# Side-chain swaps in a minibinder against a putative pre-16S rRNA nuclease

A methionine on a strand, with a proline right beside it, was the landmark of our site on the putative pre-16S rRNA nuclease from Anaplasmataceae. Nearby, a helix offered both hydrophobic and polar side chains.

Here was the target: MLCDSIESFFGALGADRRILGLDFGEKKFGLAVSDSTGTIAMPHSVYLRRNVRQDLGELNAILKREGICAAVVGLPLQLDGMEGEMCAVVRSFVQKLIKKSGVYVYLHDERFTTAMASRTTESLGLRRKASQKVDDKISAALILQQVLDMAKGRGII

And here was the starting minibinder, 63 residues long: RSPKEMRLESLANAYRKYQGGFRAFEAKRKKAGGEEREEIDRSLAAIQAVLDVLRDYYREVAQ

The binder's first helix presented Lys17 and Tyr18 to the target's Gln145, while its second laid a hydrophobic row along Met42, Pro43, Ile138 and Leu142. Every structure and outcome that follows was computed, and none was checked by experiment. Each round was compared with the baseline, the best design up to that point.

Round 1. With A46E and I47E adopted, the target was predicted to be held far more weakly. On the binder's second helix, Ala46 had rested on the target's Pro43, and Ile47 on Met42. Now no reliable binding arrangement emerged. Two carboxylates probably suited this nonpolar patch poorly, though neither could be blamed alone.

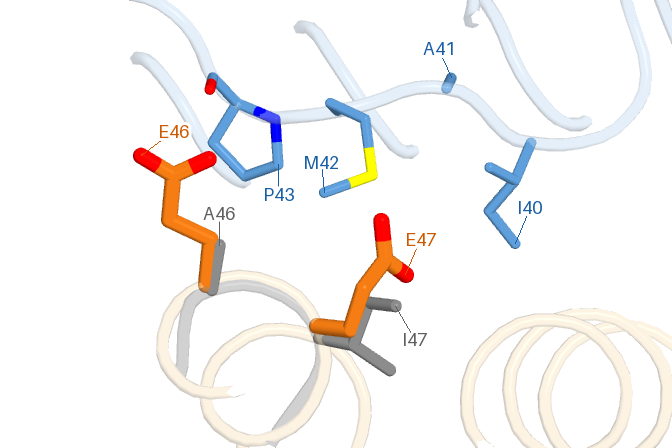
A46E and I47E, overlaid on the earlier pose, with old side chains gray, new ones orange, and target residues including Met42 and Pro43 blue. Dashes in these pictures mark polar contacts in a single prediction; the discussion ignores those that don't recur across predictions.

Round 2. According to the prediction, V50M made the binder worse at holding the target. Val50, on the second helix, had sat against the target's Pro43 and Ile138. Methionine reached Ile138, Ala141 and Leu142, but the binder shifted, pulling its Leu54 off Leu142 and its Tyr57 off Val134. Those losses may have outweighed the longer reach.

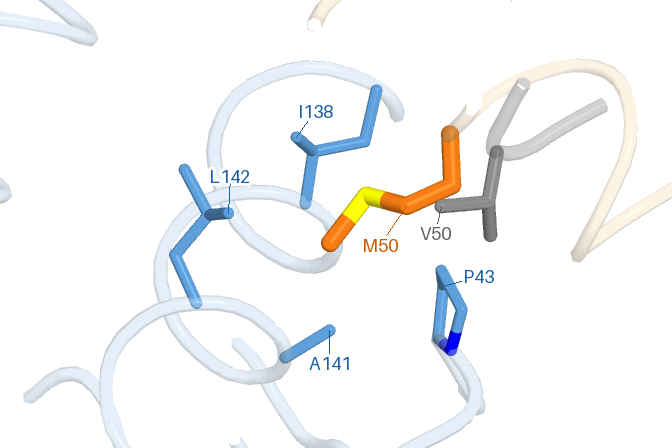
V50M beside the target's Pro43, Ile138, Ala141 and Leu142.

Round 3. K17M with A49V left the modelled hold far looser than the baseline's. The binder's Lys17 had leaned on Gln145 and formed a salt bridge with Asp149, while its Ala49 only grazed Ile138. The variant could not be placed with confidence. Losing a polar partner for Asp149, crowding position 49, or both could have been responsible.

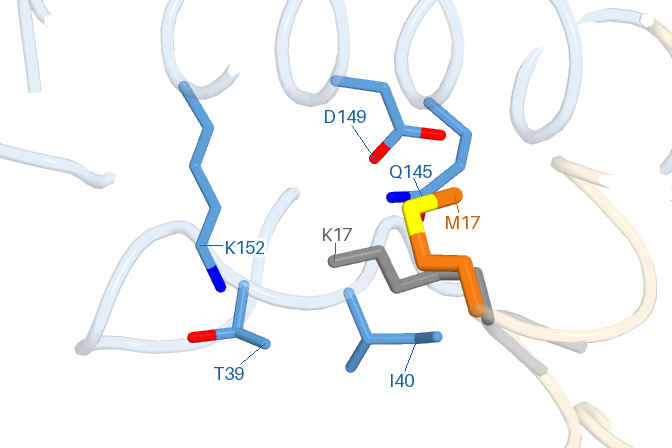
K17M, overlaid on the earlier pose, near the target's Gln145, Asp149 and Lys152.

Round 4. With A14L in place, the target was expected to be held more tightly. Ala14, on the binder's first helix, had made no consistent contact. Leucine reached the target's Gln145, and the binder's Val53 picked up Val134. The larger side chain presumably filled unused space, since even glutamine offers carbon atoms to pack against. This became the baseline.

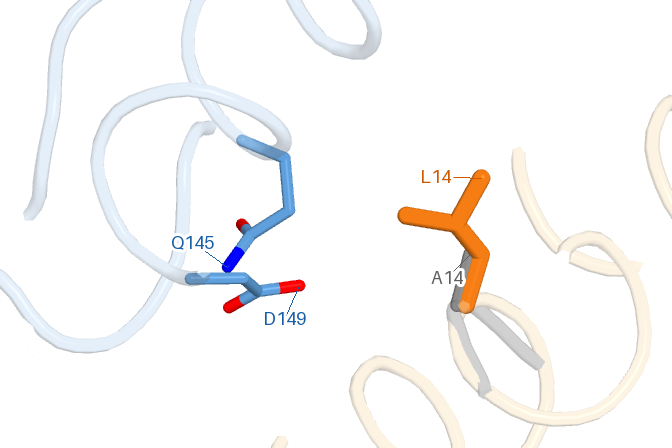
A14L with the target's Gln145 and Asp149.

Round 5. A49T and V61F, by the prediction, made the binder worse at holding on. Both lay on its second helix. Thr49 merely brushed the target's Pro43 and Ile138, and position 61 found no steady partner before or after. The binder's Val53 lost Val134, but the contacts did not reveal which swap was responsible. Neither was kept.

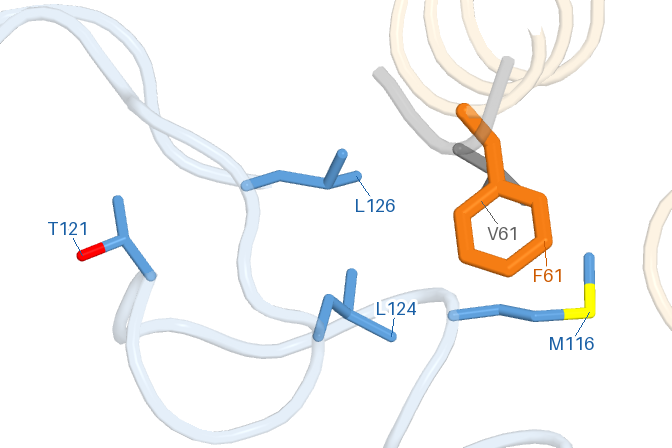
V61F with the target's Met116, Thr121, Leu124 and Leu126.

Round 6. V50M, now alongside Leu14, left the computed hold about as it was. This time methionine kept the target's Pro43 and Ile138 while adding Ala141 and Leu142. The binder shifted, bringing its Lys17 and Ile47 onto Ile40 and its Phe25 onto Met42, but its Leu54 again lost Leu142. Gains and losses apparently cancelled on this background, and valine stayed.

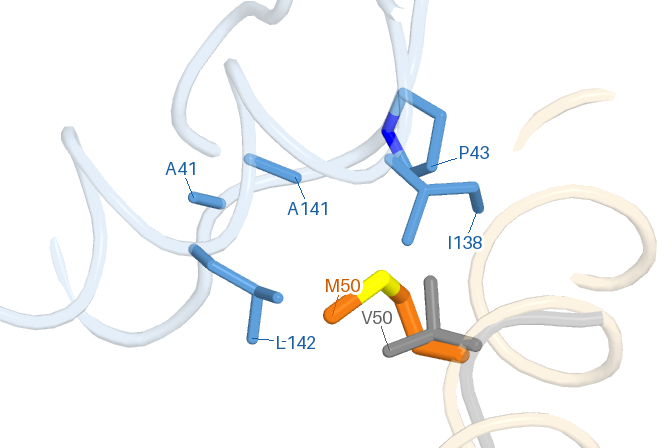
V50M among the target's Ala41, Pro43, Ile138, Ala141 and Leu142.

Round 7. Once L11S and Y18F went in, the target was predicted to be held more weakly. On the binder's first helix, position 11 skimmed the target's Met116 either way. Phe18 preserved tyrosine's packing against Ile40 and Gln145, but lacked the hydroxyl that had hydrogen-bonded to Gln145 and the backbone of Ala41. That was the likelier cause, although it was never tested alone.

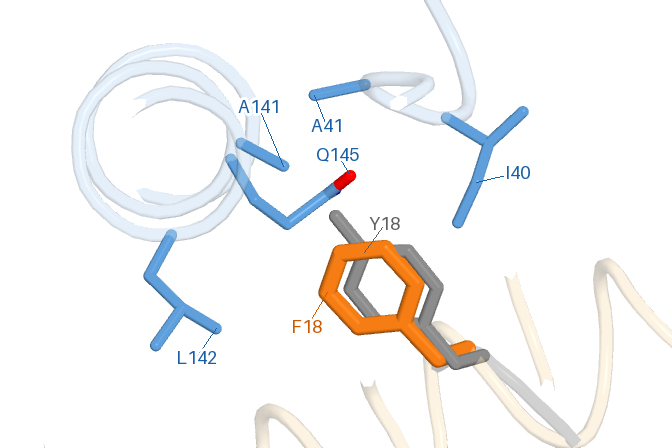
Y18F facing the target's Ile40, Ala41 and Gln145.

Round 8. According to the prediction, F25Y and Y57Q made the binder better at holding the target. On the first helix, Phe25 had hardly reached the target's Ile40, whereas Tyr25 hydrogen-bonded to Asp35. On the second, Tyr57 had lain against Val134, whereas Gln57 met Thr114. The new hydrogen bond plausibly helped, but the binder also shifted, so the credit could not be divided. Both swaps were carried forward.

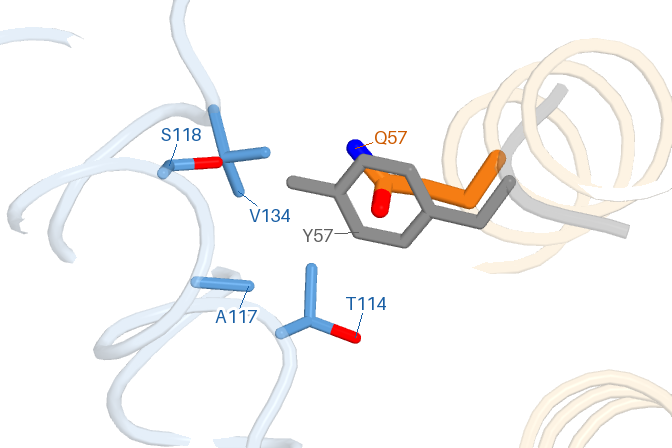
Y57Q near the target's Thr114, Ala117, Ser118 and Val134.

Round 9. K17T with G21M left the predicted hold far looser. The binder's Lys17 had touched Ile40, Gln145 and Asp149, pairing its charge with the last, while Gly21, a turn along the helix, just skirted Ile40. No dependable complex remained. Methionine may have needed room that glycine had left free, though the salt bridge was removed too.

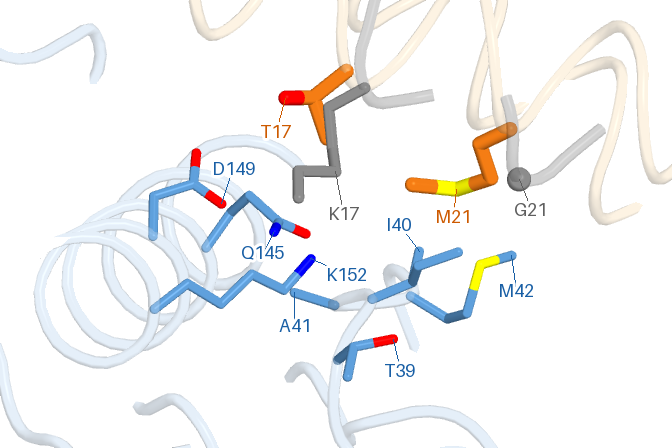
K17T and G21M with the target's Ile40, Met42, Gln145 and Asp149.

Round 10. With A49F alone, the target was expected to be held far more weakly. The binder's Ala49 had made only glancing contact with Ile138, and with phenylalanine there the binder had no convincing placement. The ring probably did not fit: a light contact need not mean there is a cavity to fill.

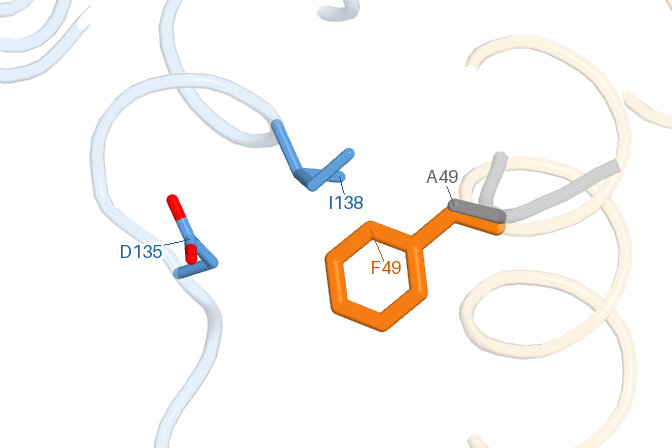
A49F beside the target's Asp135 and Ile138.

Round 11. I47E and V53L, as modelled, made the binder far worse at holding the target. Its Ile47 had covered Met42, and its Val53 had nestled against Val134 and Ile138. The new arrangement was too uncertain to read. Both variants carrying Glu47 had now fared badly, suggesting that charge was unwelcome beside Met42, although each included a second swap.

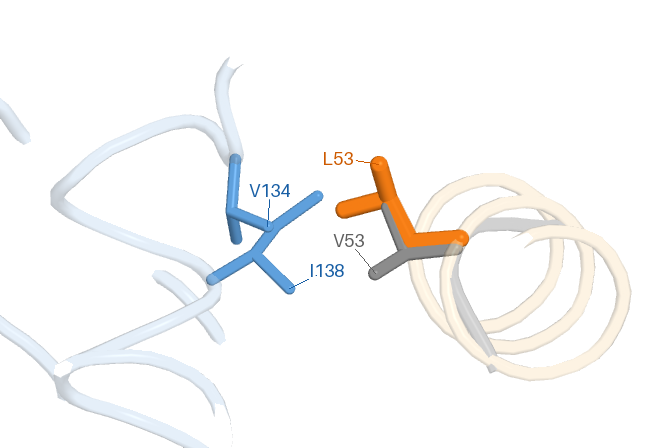
V53L, overlaid on the earlier pose, with the target's Val134 and Ile138.

Round 12. K17R with I47V left the computed hold tighter than the baseline's. Arginine retained lysine's packing against the target's Ile40, Gln145 and Asp149, along with the salt bridge, although it lay near the similarly charged Lys152. The binder's Val47 still rested on Met42. Such similar contacts did not explain the gain, and both swaps entered the baseline.

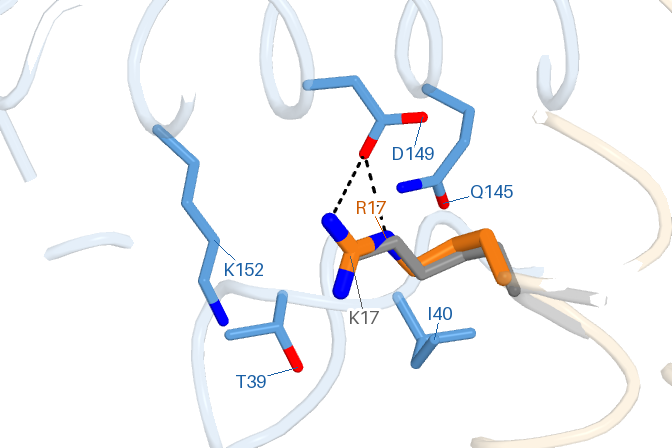
K17R near the target's Ile40, Gln145, Asp149 and Lys152.

Round 13. With V53T, the target was predicted to be held about equally tightly. Threonine, branched much like valine, maintained the packing against the target's Val134 and Ile138, and the binder's Gln57 gained Val134. Shape seemed to matter more here than a purely nonpolar surface. The baseline kept valine.

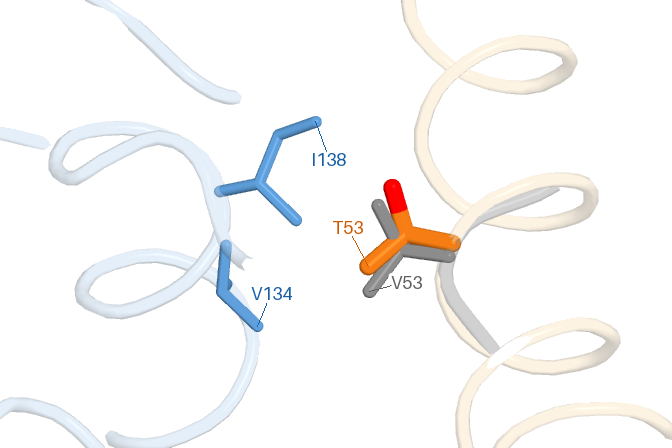
V53T against the target's Val134 and Ile138.

Round 14. According to the prediction, Y18D and S43F made the binder far worse at holding on. Its Tyr18 had supplied packing and hydrogen bonds around Ile40, Ala41 and Gln145, while its Ser43, on the second helix, scarcely met Met42. No trustworthy pose was found. A short, charged aspartate was unlikely to replace tyrosine, and bulk at 43 may have added to the trouble.

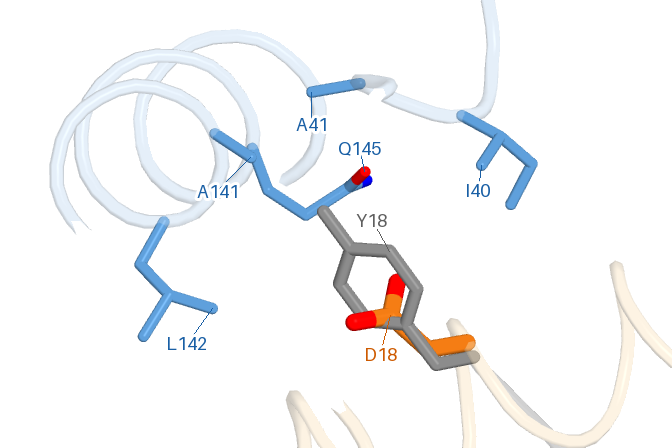
Y18D, overlaid on the earlier pose, with the target's Ile40, Ala41 and Gln145.

Round 15. Y25H with V50K left the modelled hold far looser. The binder's Tyr25 had bonded to Asp35, and its Val50 had packed against Pro43 and Ile138. The variant could not be positioned reliably. Burying lysine's charge among nonpolar residues was a plausible cause, though histidine's part remained unknown.

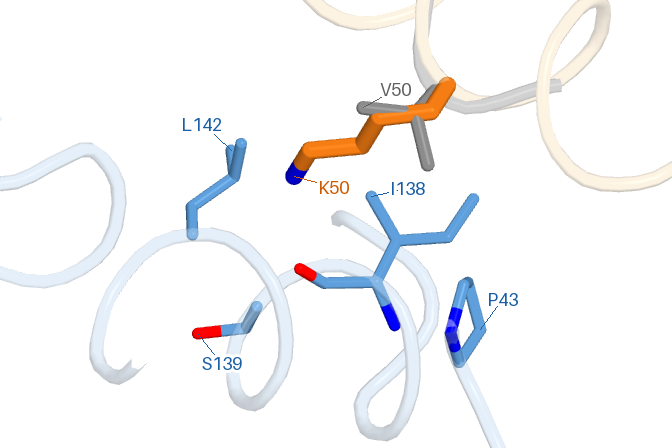
V50K, overlaid on the earlier pose, among the target's Pro43, Ile138 and Leu142.

Round 16. With R17S adopted, the target was expected to be held more tightly. Serine gave up arginine's salt bridge and its contact with the target's Ile40, yet stayed against Gln145 and hydrogen-bonded to Asp149. It also removed a positive charge from beside the target's Lys152. Engaging the aspartate without that repulsion may have been the advantage, and the swap was kept.

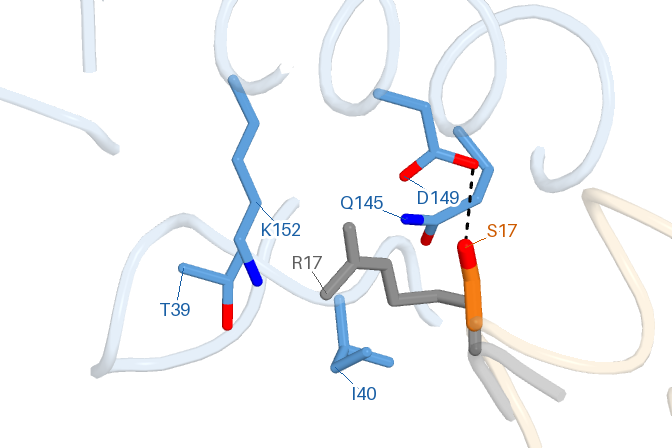
R17S with the target's Ile40, Gln145, Asp149 and Lys152.

The best design overall differed from the start by A14L, K17S, F25Y, I47V and Y57Q. It was predicted to hold the target far better, through a confidently modelled interface.

Its sequence was: RSPKEMRLESLANLYRSYQGGFRAYEAKRKKAGGEEREEIDRSLAAVQAVLDVLRDQYREVAQ

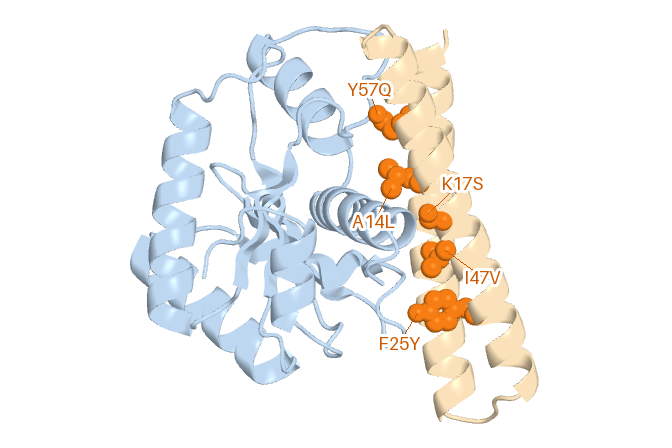
The final complex, with the target pale blue, the binder pale orange, and side chains that differ from the start as orange spheres.

So what did this target want? On the binder's first helix, the predictions favored leucine at 14, against the target's Leu142, Gln145 and Gln146, and a small, neutral serine at 17, bonded to Asp149. They favored designs with tyrosine at 18, bonded to Gln145 and the Ala41 backbone, and at 25, bonded to Asp35, though neither was tested alone. The binder's Met6 and Arg7 also met Phe112, and its Ser10 bonded to Gln146.

On the second helix, the predictions favored compact, mostly nonpolar side chains: valines at 47, 50 and 53 over the target's Met42, Pro43, Val134 and Ile138, with threonine tolerated at 53. The binder's Leu54 on Leu142 and Gln57 on Thr114 completed the row, while methionine at 50 offered no gain. The predictions argued against bulk at binder position 49 and, less directly because those swaps came in pairs, against charge at 46, 47 or 50, large residues at 21 or 43, and giving up Tyr18.